Substitutions in a nanobody against a DUF6508 domain-containing protein

The target was a DUF6508 domain-containing protein from Oscillochloridaceae.

Target sequence: MISSPNEISLSQLDALLAFLPIFERPGYSFGEWQTQPGVFPYWSASPETSAFIHALHREGFITPFDWGAWPEEARRYTEGGATALATADLTTLRKLMTSYVRADRFTTGTLASLFQSGQITAVLRRLRQIRDAMGAQDQEGQ

Starting nanobody, numbered sequentially along the chain: DVQLQASGGGSVQAGGSLRLSCVASQNLDIFLEMGWYRQVPGSQRERVALIFRGKAYYAGSVEGRFTISRDNAKNSIYLQMNNLKPEDSAVYYCRALKGLKYWGQGTQVTVSS

Predicted complex (target, then binder):
Amino acid sequence: MISSPNEISLSQLDALLAFLPIFERPGYSFGEWQTQPGVFPYWSASPETSAFIHALHREGFITPFDWGAWPEEARRYTEGGATALATADLTTLRKLMTSYVRADRFTTGTLASLFQSGQITAVLRRLRQIRDAMGAQDQEGQ
Amino acid sequence: DVQLQASGGGSVQAGGSLRLSCVASQNLDIFLEMGWYRQVPGSQRERVALIFRGKAYYAGSVEGRFTISRDNAKNSIYLQMNNLKPEDSAVYYCRALKGLKYWGQGTQVTVSS
């Protein structure tokens, strides 16, 4: 049975976190901007970056919520980077990533910019902290 | 916090010129991309011109007539629009990209035949 839309398992989080060591490699290229005279630039994601975006959907991390009520919160976390993310809970990270994916569908370049700035990597680092805390709670319950 | 303020719209006859300005609240070097979009009622905003990594790019419909430029000292980009046509009539928006997209308020350009 598929878990409820509001629950995400440790294994689902681990599937996403498997990308973190890749994205943390010094000099890792998330993708390339393609440029030609007379054509607006477009972004071609790396294979691992594309796989991560697909994994966000496959693991149910992308979740429905009222997008229109959230623009100031998304801006705050994005402008504040790792410092602002330090207190974000799992629900907040899911809303934030959903906002990024939905914004990219309507106007291209959002995900490219967020990967290149390190914001997505910072989200994954915070997600790892939450995942580790969840695993420690499970060990205490045993 | 990033804020953009666009200005310079107005009414001109076909063949005329206008210059749009967009002032950012921060240094332009923080943005991956800045540019101009336009929108007619009932349509999506479309790209007109942008500066990306120091190079200018244009929609085919405006190439040769419009010039985008930037002035880092004034935190501003500009769109010089020459040989304007009635189909250039639209609300023009500046946009900057830094993780998220930031939009200025629109400025109306109206070109009469």

All structures and binding effects here are computed predictions that experiments would have to confirm.

1. The first variant had arginine in place of the binder's Tyr57 and alanine in place of Leu100. In CDR2, Tyr57 had rested against the target's Thr35, Phe40 and Pro41; in CDR3, Leu100 had met the target's Arg75, Thr78 and Tyr100. The variant was predicted to bind far worse, and the starting design remained the parent sequence. No reliable pose emerged, perhaps because two separate patches lost hydrophobic cover at once.

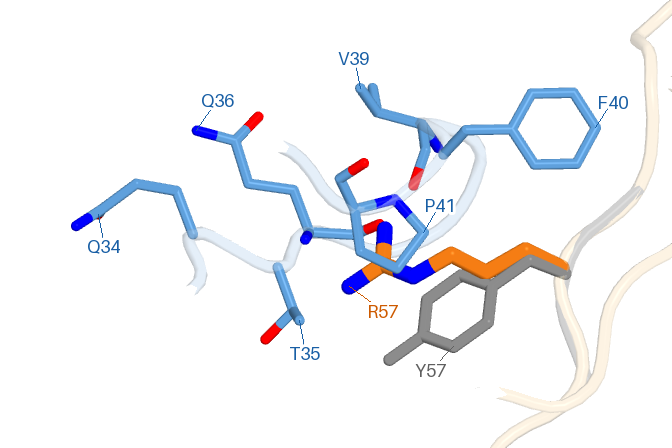
Arginine in place of Tyr57, overlaid on the starting pose near Thr35, Phe40 and Pro41, with the old side chain gray, the new one orange and target residues blue. Dashes in these pictures mark polar contacts in a single prediction; a bond that most other predictions lack is treated as absent in the text.

2. Methionine went in place of Glu33 in CDR1, and leucine in place of Gly99 in CDR3. Glu33 had made no steady contact, while Gly99 had hydrogen-bonded through its backbone to the target's Ser113. Predicted to bind better, this variant became the parent sequence. Met33 lay against the target's Trp33, and Leu99 kept the backbone bond while reaching the helical residues Thr78, Ser113 and Leu114. Either substitution could have helped by burying more nonpolar surface.

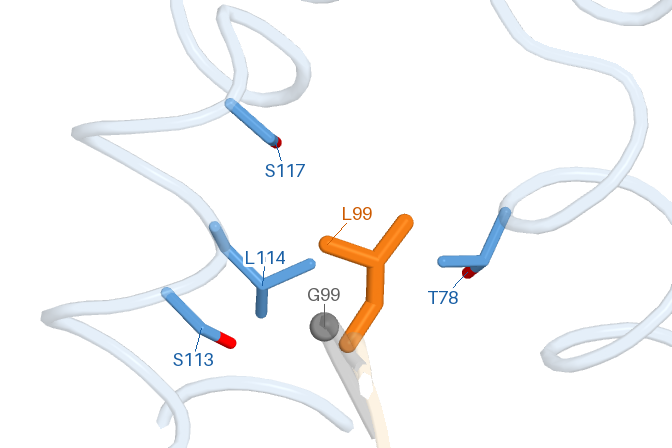
Leucine in place of Gly99, with the target's Thr78, Ser113 and Leu114.

3. This variant carried tyrosine in place of Arg53, proline in place of Leu99 and isoleucine in place of Leu100. Arg53 had only grazed the target's Trp33, whereas the leucines had covered the patch around its Thr78. The variant was predicted to bind far worse and was dropped. Its placement was uncertain. Proline restricts the backbone and isoleucine branches close to it, so CDR3 may have been distorted, though no substitution was tested alone.

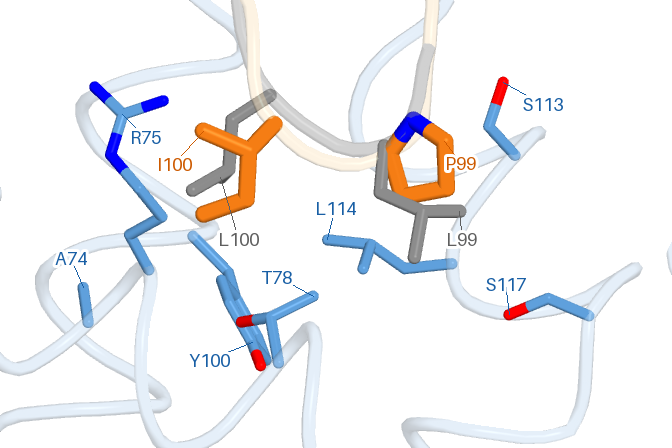
Proline and isoleucine in place of Leu99 and Leu100, near the target's Thr78, Tyr100 and Ser113.

4. Tryptophan was put in place of both Phe52 and Arg53 in CDR2. Phe52 had contacted the target's Trp33, Thr35 and Pro41, while Arg53 had just reached Trp33. The prediction was for much worse binding, so the parent sequence stayed. With no dependable pose to inspect, crowding by two adjacent bulky rings was only a possible explanation.

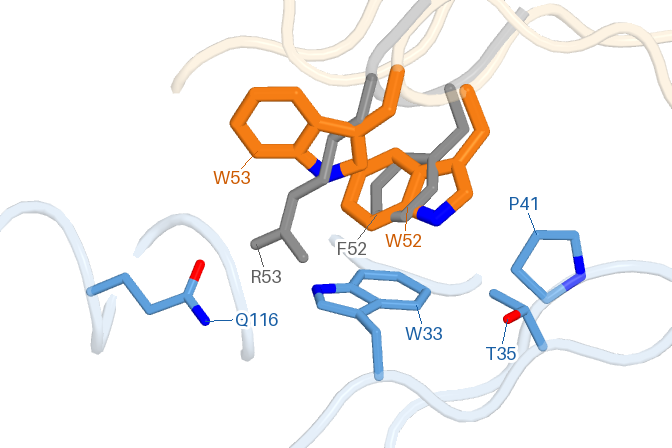
Tryptophans in place of Phe52 and Arg53, near the target's Trp33, Thr35 and Pro41.

5. Arginine in place of Tyr57 was paired with phenylalanine in place of Tyr58. Tyr57 had covered the target's Thr35, Phe40 and Pro41, and Tyr58 had brushed Gly38 and Phe40. This variant was predicted to bind far worse and was discarded. It too lacked a reliable pose. Arg57 was shared with variant 1, suggesting that a flexible, charged side chain poorly replaced a ring on this largely nonpolar loop.

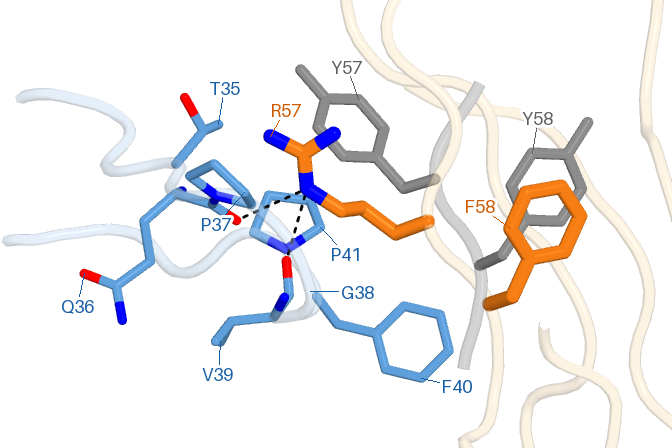
Arginine and phenylalanine in place of Tyr57 and Tyr58, beside the target's Thr35, Phe40 and Pro41.

6. Next came alanine in place of Leu50, threonine in place of Leu99 and tyrosine in place of Lys101. Leu50 had touched the target's Phe40, and Leu99 its Thr78, Ser113 and Leu114. Lys101 had hydrogen-bonded to the target's Arg75, Ala103 and Thr107. Predicted binding was about the same, and the parent sequence was retained. Ala50 still met Phe40, Thr99 lost Ser113, and Tyr101 spread over the target's Thr107 to Thr110, bonding to the Thr108 backbone. Gains and losses may have cancelled.

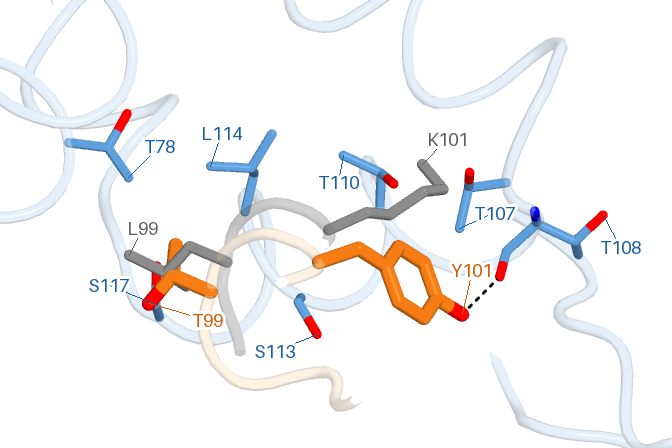
Tyrosine in place of Lys101 and threonine in place of Leu99, with the target's Thr78, Thr107, Thr108 and Leu114.

7. The substitutions were leucine in place of Phe52 and tyrosine in place of Leu100. Phe52 had met the target's Trp33, Thr35 and Pro41, and Leu100 its Arg75, Thr78 and Tyr100. The variant was predicted to bind worse and was not kept. Leu52 lost Thr35, while the new tyrosine touched the target's Tyr100 and Ala103 but left Arg75 and Thr78. The binder's Met33 also lost Trp33. The ring may have fitted poorly among the helices.

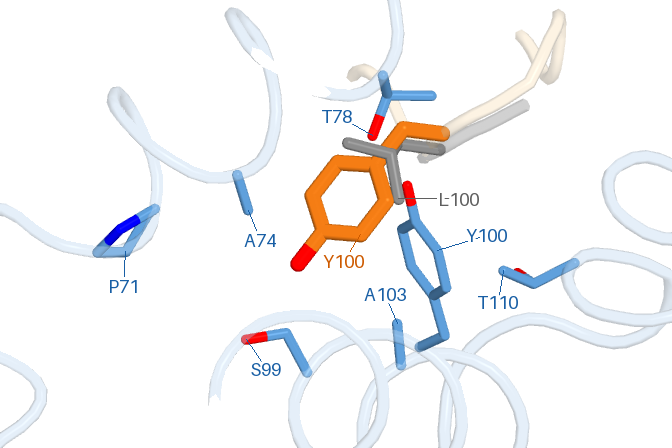
Tyrosine in place of Leu100, near the target's Thr78, Tyr100 and Ala103.

8. Tryptophan in place of Phe52 was combined with histidine in place of Lys101. Phe52 had lain against the target's Trp33, Thr35 and Pro41, and Lys101 had made several hydrogen bonds, including to Thr107. Predicted binding was essentially unchanged, as was the parent sequence. Trp52 kept all three partners, while His101 touched Thr107 and bonded to the Thr108 backbone. Position 52 apparently had room for tryptophan, so that residue alone was unlikely to explain variant 4.

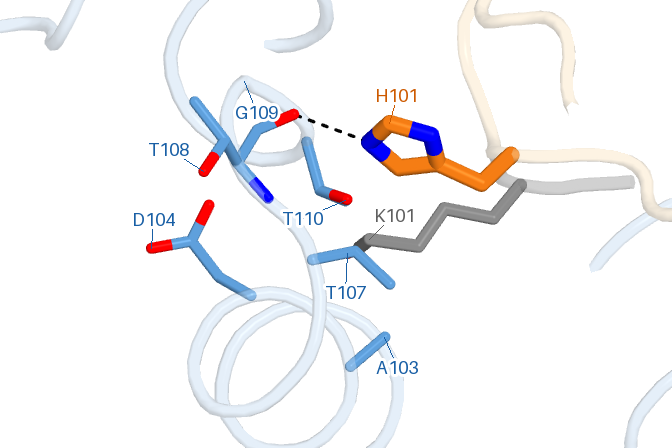
Histidine in place of Lys101, beside the target's Thr107 and Thr108.

9. This variant had tryptophan in place of Leu50 in CDR2 and serine in place of Arg95 in CDR3. Leu50 had contacted the target's Phe40, and Arg95 had skimmed its Thr107 and Thr108. The variant was predicted to bind better and became the parent sequence. Trp50 spanned Phe40, Pro41 and Thr108, whereas Ser95 made no steady contact. The broad indole ring probably helped by bridging two target loops, although removing the arginine may also have contributed.

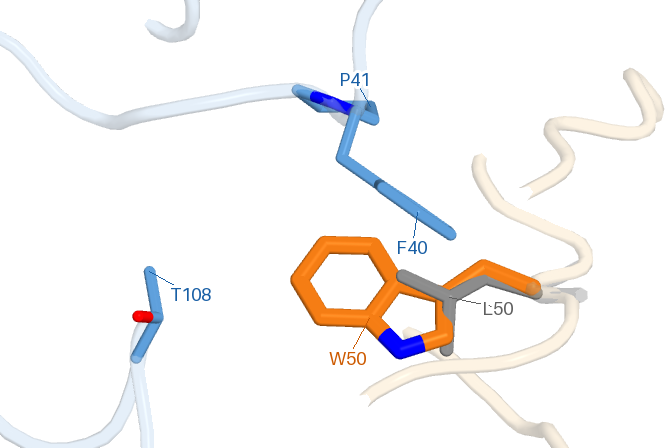
Tryptophan in place of Leu50, with the target's Phe40, Pro41 and Thr108.

10. Three substitutions followed: leucine in place of Phe52, tryptophan in place of Lys101 and histidine in place of Tyr102. Phe52 had touched the target's Trp33, Thr35 and Pro41, and Lys101 now rested on its Thr107. Tyr102 had met the target's Arg75 and hydrogen-bonded to Glu79. Binding was predicted to be better, and all three were carried forward. Trp101 lay on Thr107 and bonded to the Thr108 backbone, His102 bonded to Arg75, and Leu52 lost Thr35. The CDR3 changes plausibly outweighed that loss.

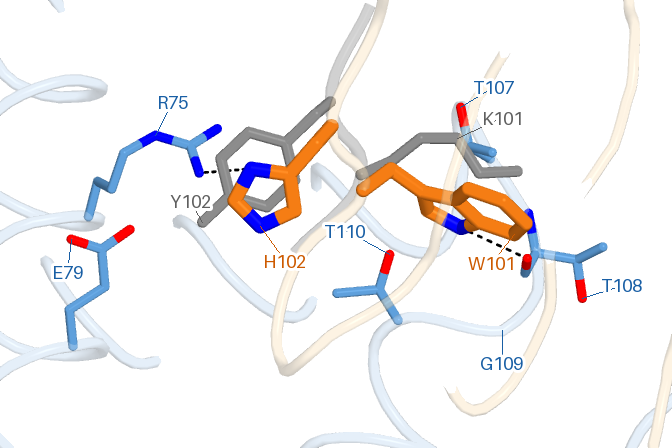
Tryptophan and histidine in place of Lys101 and Tyr102, near the target's Arg75, Glu79, Thr107 and Thr108.

11. Phenylalanine went in place of Trp50, and asparagine in place of Lys98. Trp50 had covered the target's Phe40, Pro41 and Thr108, while Lys98 had scarcely reached Ser113. The result was predicted to bind worse, leaving the parent sequence in place. Asn98 was as peripheral as the lysine, but Phe50 kept only a glancing contact with Phe40. A smaller ring seemed unable to bridge the two loops.

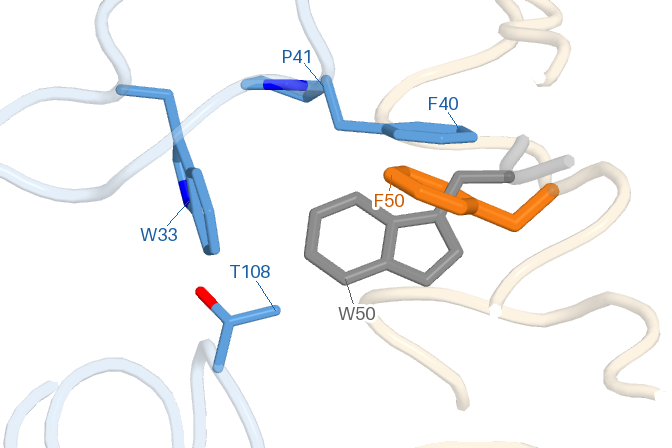
Phenylalanine in place of Trp50, near the target's Phe40, Pro41 and Thr108.

12. Phenylalanine was put in place of both Leu52 and Tyr58. Leu52 had contacted the target's Trp33 and Pro41, and Tyr58 had brushed Phe40. This variant was predicted to bind better and became the parent sequence. Phe52 regained Thr35, a likely benefit of its wider ring, while Phe58 remained marginal. The tolerance of Phe58 here also pointed to Arg57 as the problem in variant 5.

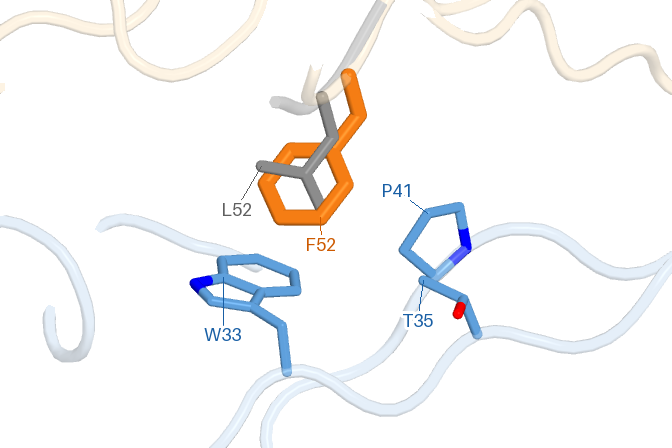
Phenylalanine in place of Leu52, with the target's Trp33, Thr35 and Pro41.

13. The next variant had leucine in place of both Asp29 and Trp50, and tyrosine in place of Phe58. Asp29 in CDR1 had made no steady contact, Trp50 had spanned the target's Phe40, Pro41 and Thr108, and Phe58 had grazed Phe40. Worse binding was predicted, and the variant was set aside. Leu29 and Tyr58 changed little at the interface, but Leu50 reached only Phe40, again suggesting that the tryptophan's reach mattered.

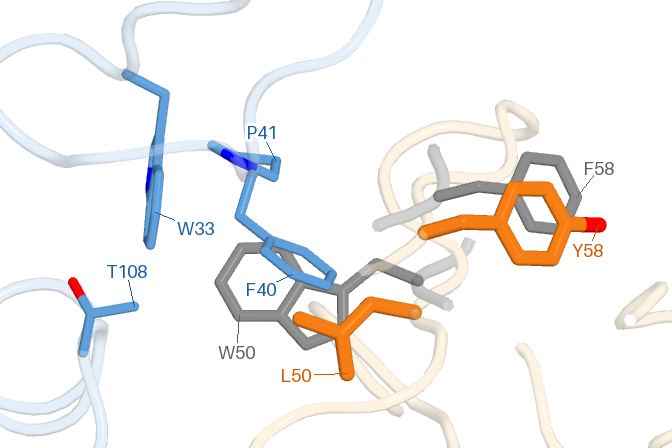
Leucine in place of Trp50 and tyrosine in place of Phe58, near the target's Phe40, Pro41 and Thr108.

14. Asparagine in place of Leu97 accompanied glycine in place of Leu100. Leu97 had rested against the target's Gly109 and Ser113, and Leu100 now sat against its Thr78, Tyr100 and Leu114. The variant was predicted to bind worse and was dropped. Asn97 hydrogen-bonded to Ser113 and the Gly109 backbone, and Gly100 bonded to Ser113 while Leu99 lost that bond. Polar groups give up bonds to water on burial, so these new bonds probably could not repay the lost hydrophobic packing.

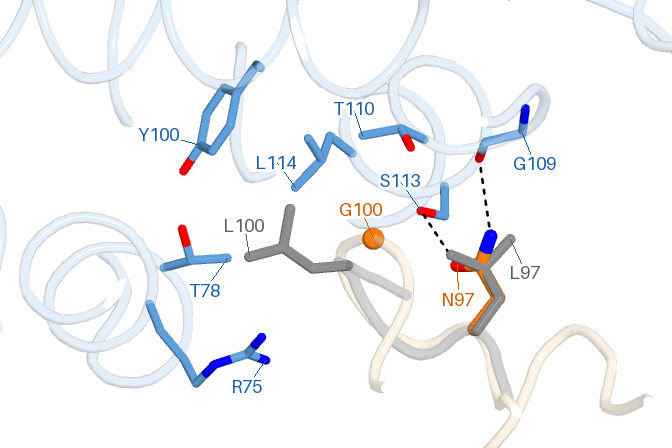
Asparagine and glycine in place of Leu97 and Leu100, near the target's Thr78, Tyr100, Gly109 and Ser113.

15. Leucine went in place of Arg53, and tyrosine in place of His102. Both old residues had been marginal in this parent sequence, Arg53 beside the target's Trp33 and His102 beside its Glu79. Predicted to bind worse, the variant was not carried forward. Leu53 made no steady contact, while Tyr102 lay against the target's Arg75 and hydrogen-bonded to both it and Glu79. These added contacts did not explain the decline.

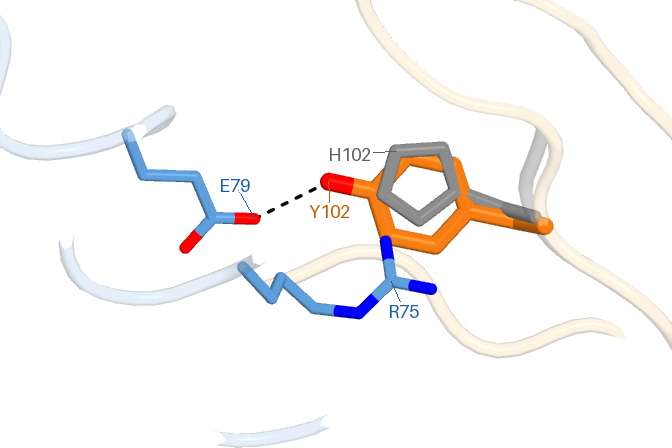
Tyrosine in place of His102, with the target's Arg75 and Glu79.

16. This variant carried glutamate in place of Trp50 and serine in place of Phe52. Together, the two rings had covered the target's Trp33, Thr35, Phe40, Pro41 and Thr108. The prediction was for far worse binding, and the parent sequence stayed. Glu50 touched only Phe40, and Ser52 had no steady partner. Although the binder's Met33 gained Pro41, the polar replacements probably left much of this hydrophobic patch uncovered.

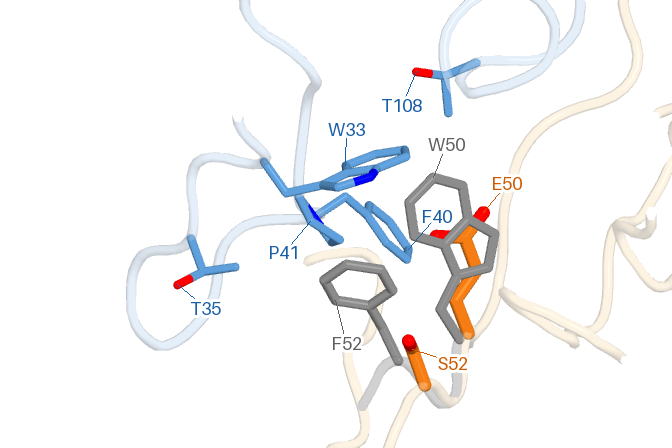
Glutamate and serine in place of Trp50 and Phe52, near the target's Trp33, Phe40 and Pro41.

17. Tryptophan in place of Phe58 was paired with phenylalanine in place of Leu100. Phe58 had skimmed the target's Phe40, and Leu100 had met its Thr78, Tyr100 and Leu114. The variant was predicted to bind worse and was discarded. Trp58 stayed peripheral, while Phe100 touched Arg75 and Thr78 but lost the target's Tyr100 and Leu114. As in variant 7, a rigid ring seemed to fit this site less well than leucine.

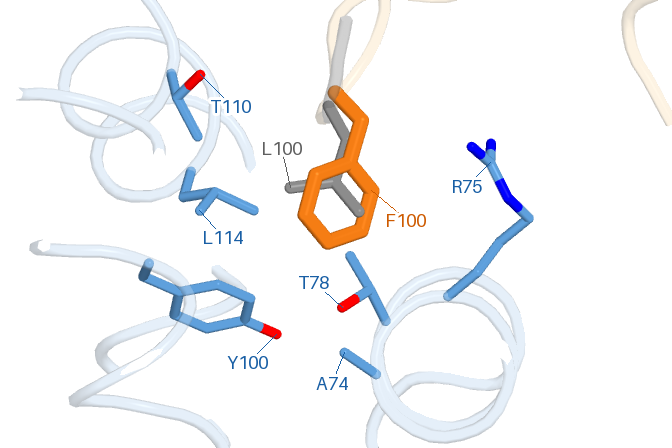
Phenylalanine in place of Leu100, near the target's Arg75, Thr78, Tyr100 and Leu114.

The best design was variant 12, which had a confidently modelled interface and was predicted to bind far better than the starting nanobody. It differed from the start by carrying Met33, Trp50, Phe58, Ser95, Leu99, Trp101 and His102.

Final sequence: DVQLQASGGGSVQAGGSLRLSCVASQNLDIFLMMGWYRQVPGSQRERVAWIFRGKAYFAGSVEGRFTISRDNAKNSIYLQMNNLKPEDSAVYYCSALKLLWHWGQGTQVTVSS

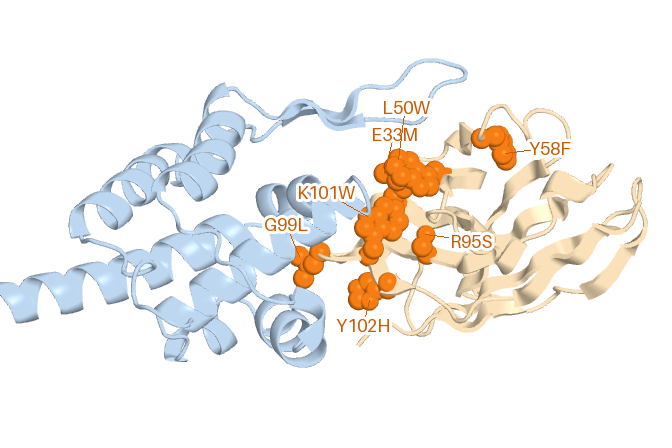
The whole final complex, with the target pale blue, the binder pale orange and side chains that differ from the start as orange spheres.

Against this target, the predictions favor aromatic cover from CDR2 over the target's Trp33, Thr35, Phe40 and Pro41. The preferred binder residues were tryptophan at 50, which also reached the target's Thr108, phenylalanine at 52 and tyrosine at 57, with Met33 adding cover from CDR1. In CDR3, they favor leucines at 97, 99 and 100 against the target's Thr78, Tyr100, Gly109, Ser113 and Leu114, together with a backbone hydrogen bond to Ser113. Tryptophan at 101 suited the target's Thr107 and Thr108, although its contribution was never isolated.

The predictions argue against shrinking Trp50, placing charged or small polar side chains at 50, 52 or 57, and trading the CDR3 leucines for hydrogen bonds. Every variant that replaced Leu100 or Arg53 was predicted to bind worse, though always alongside other substitutions. Overall, they favor nonpolar side chains matched in size and shape to each patch over added bulk or extra polar contacts.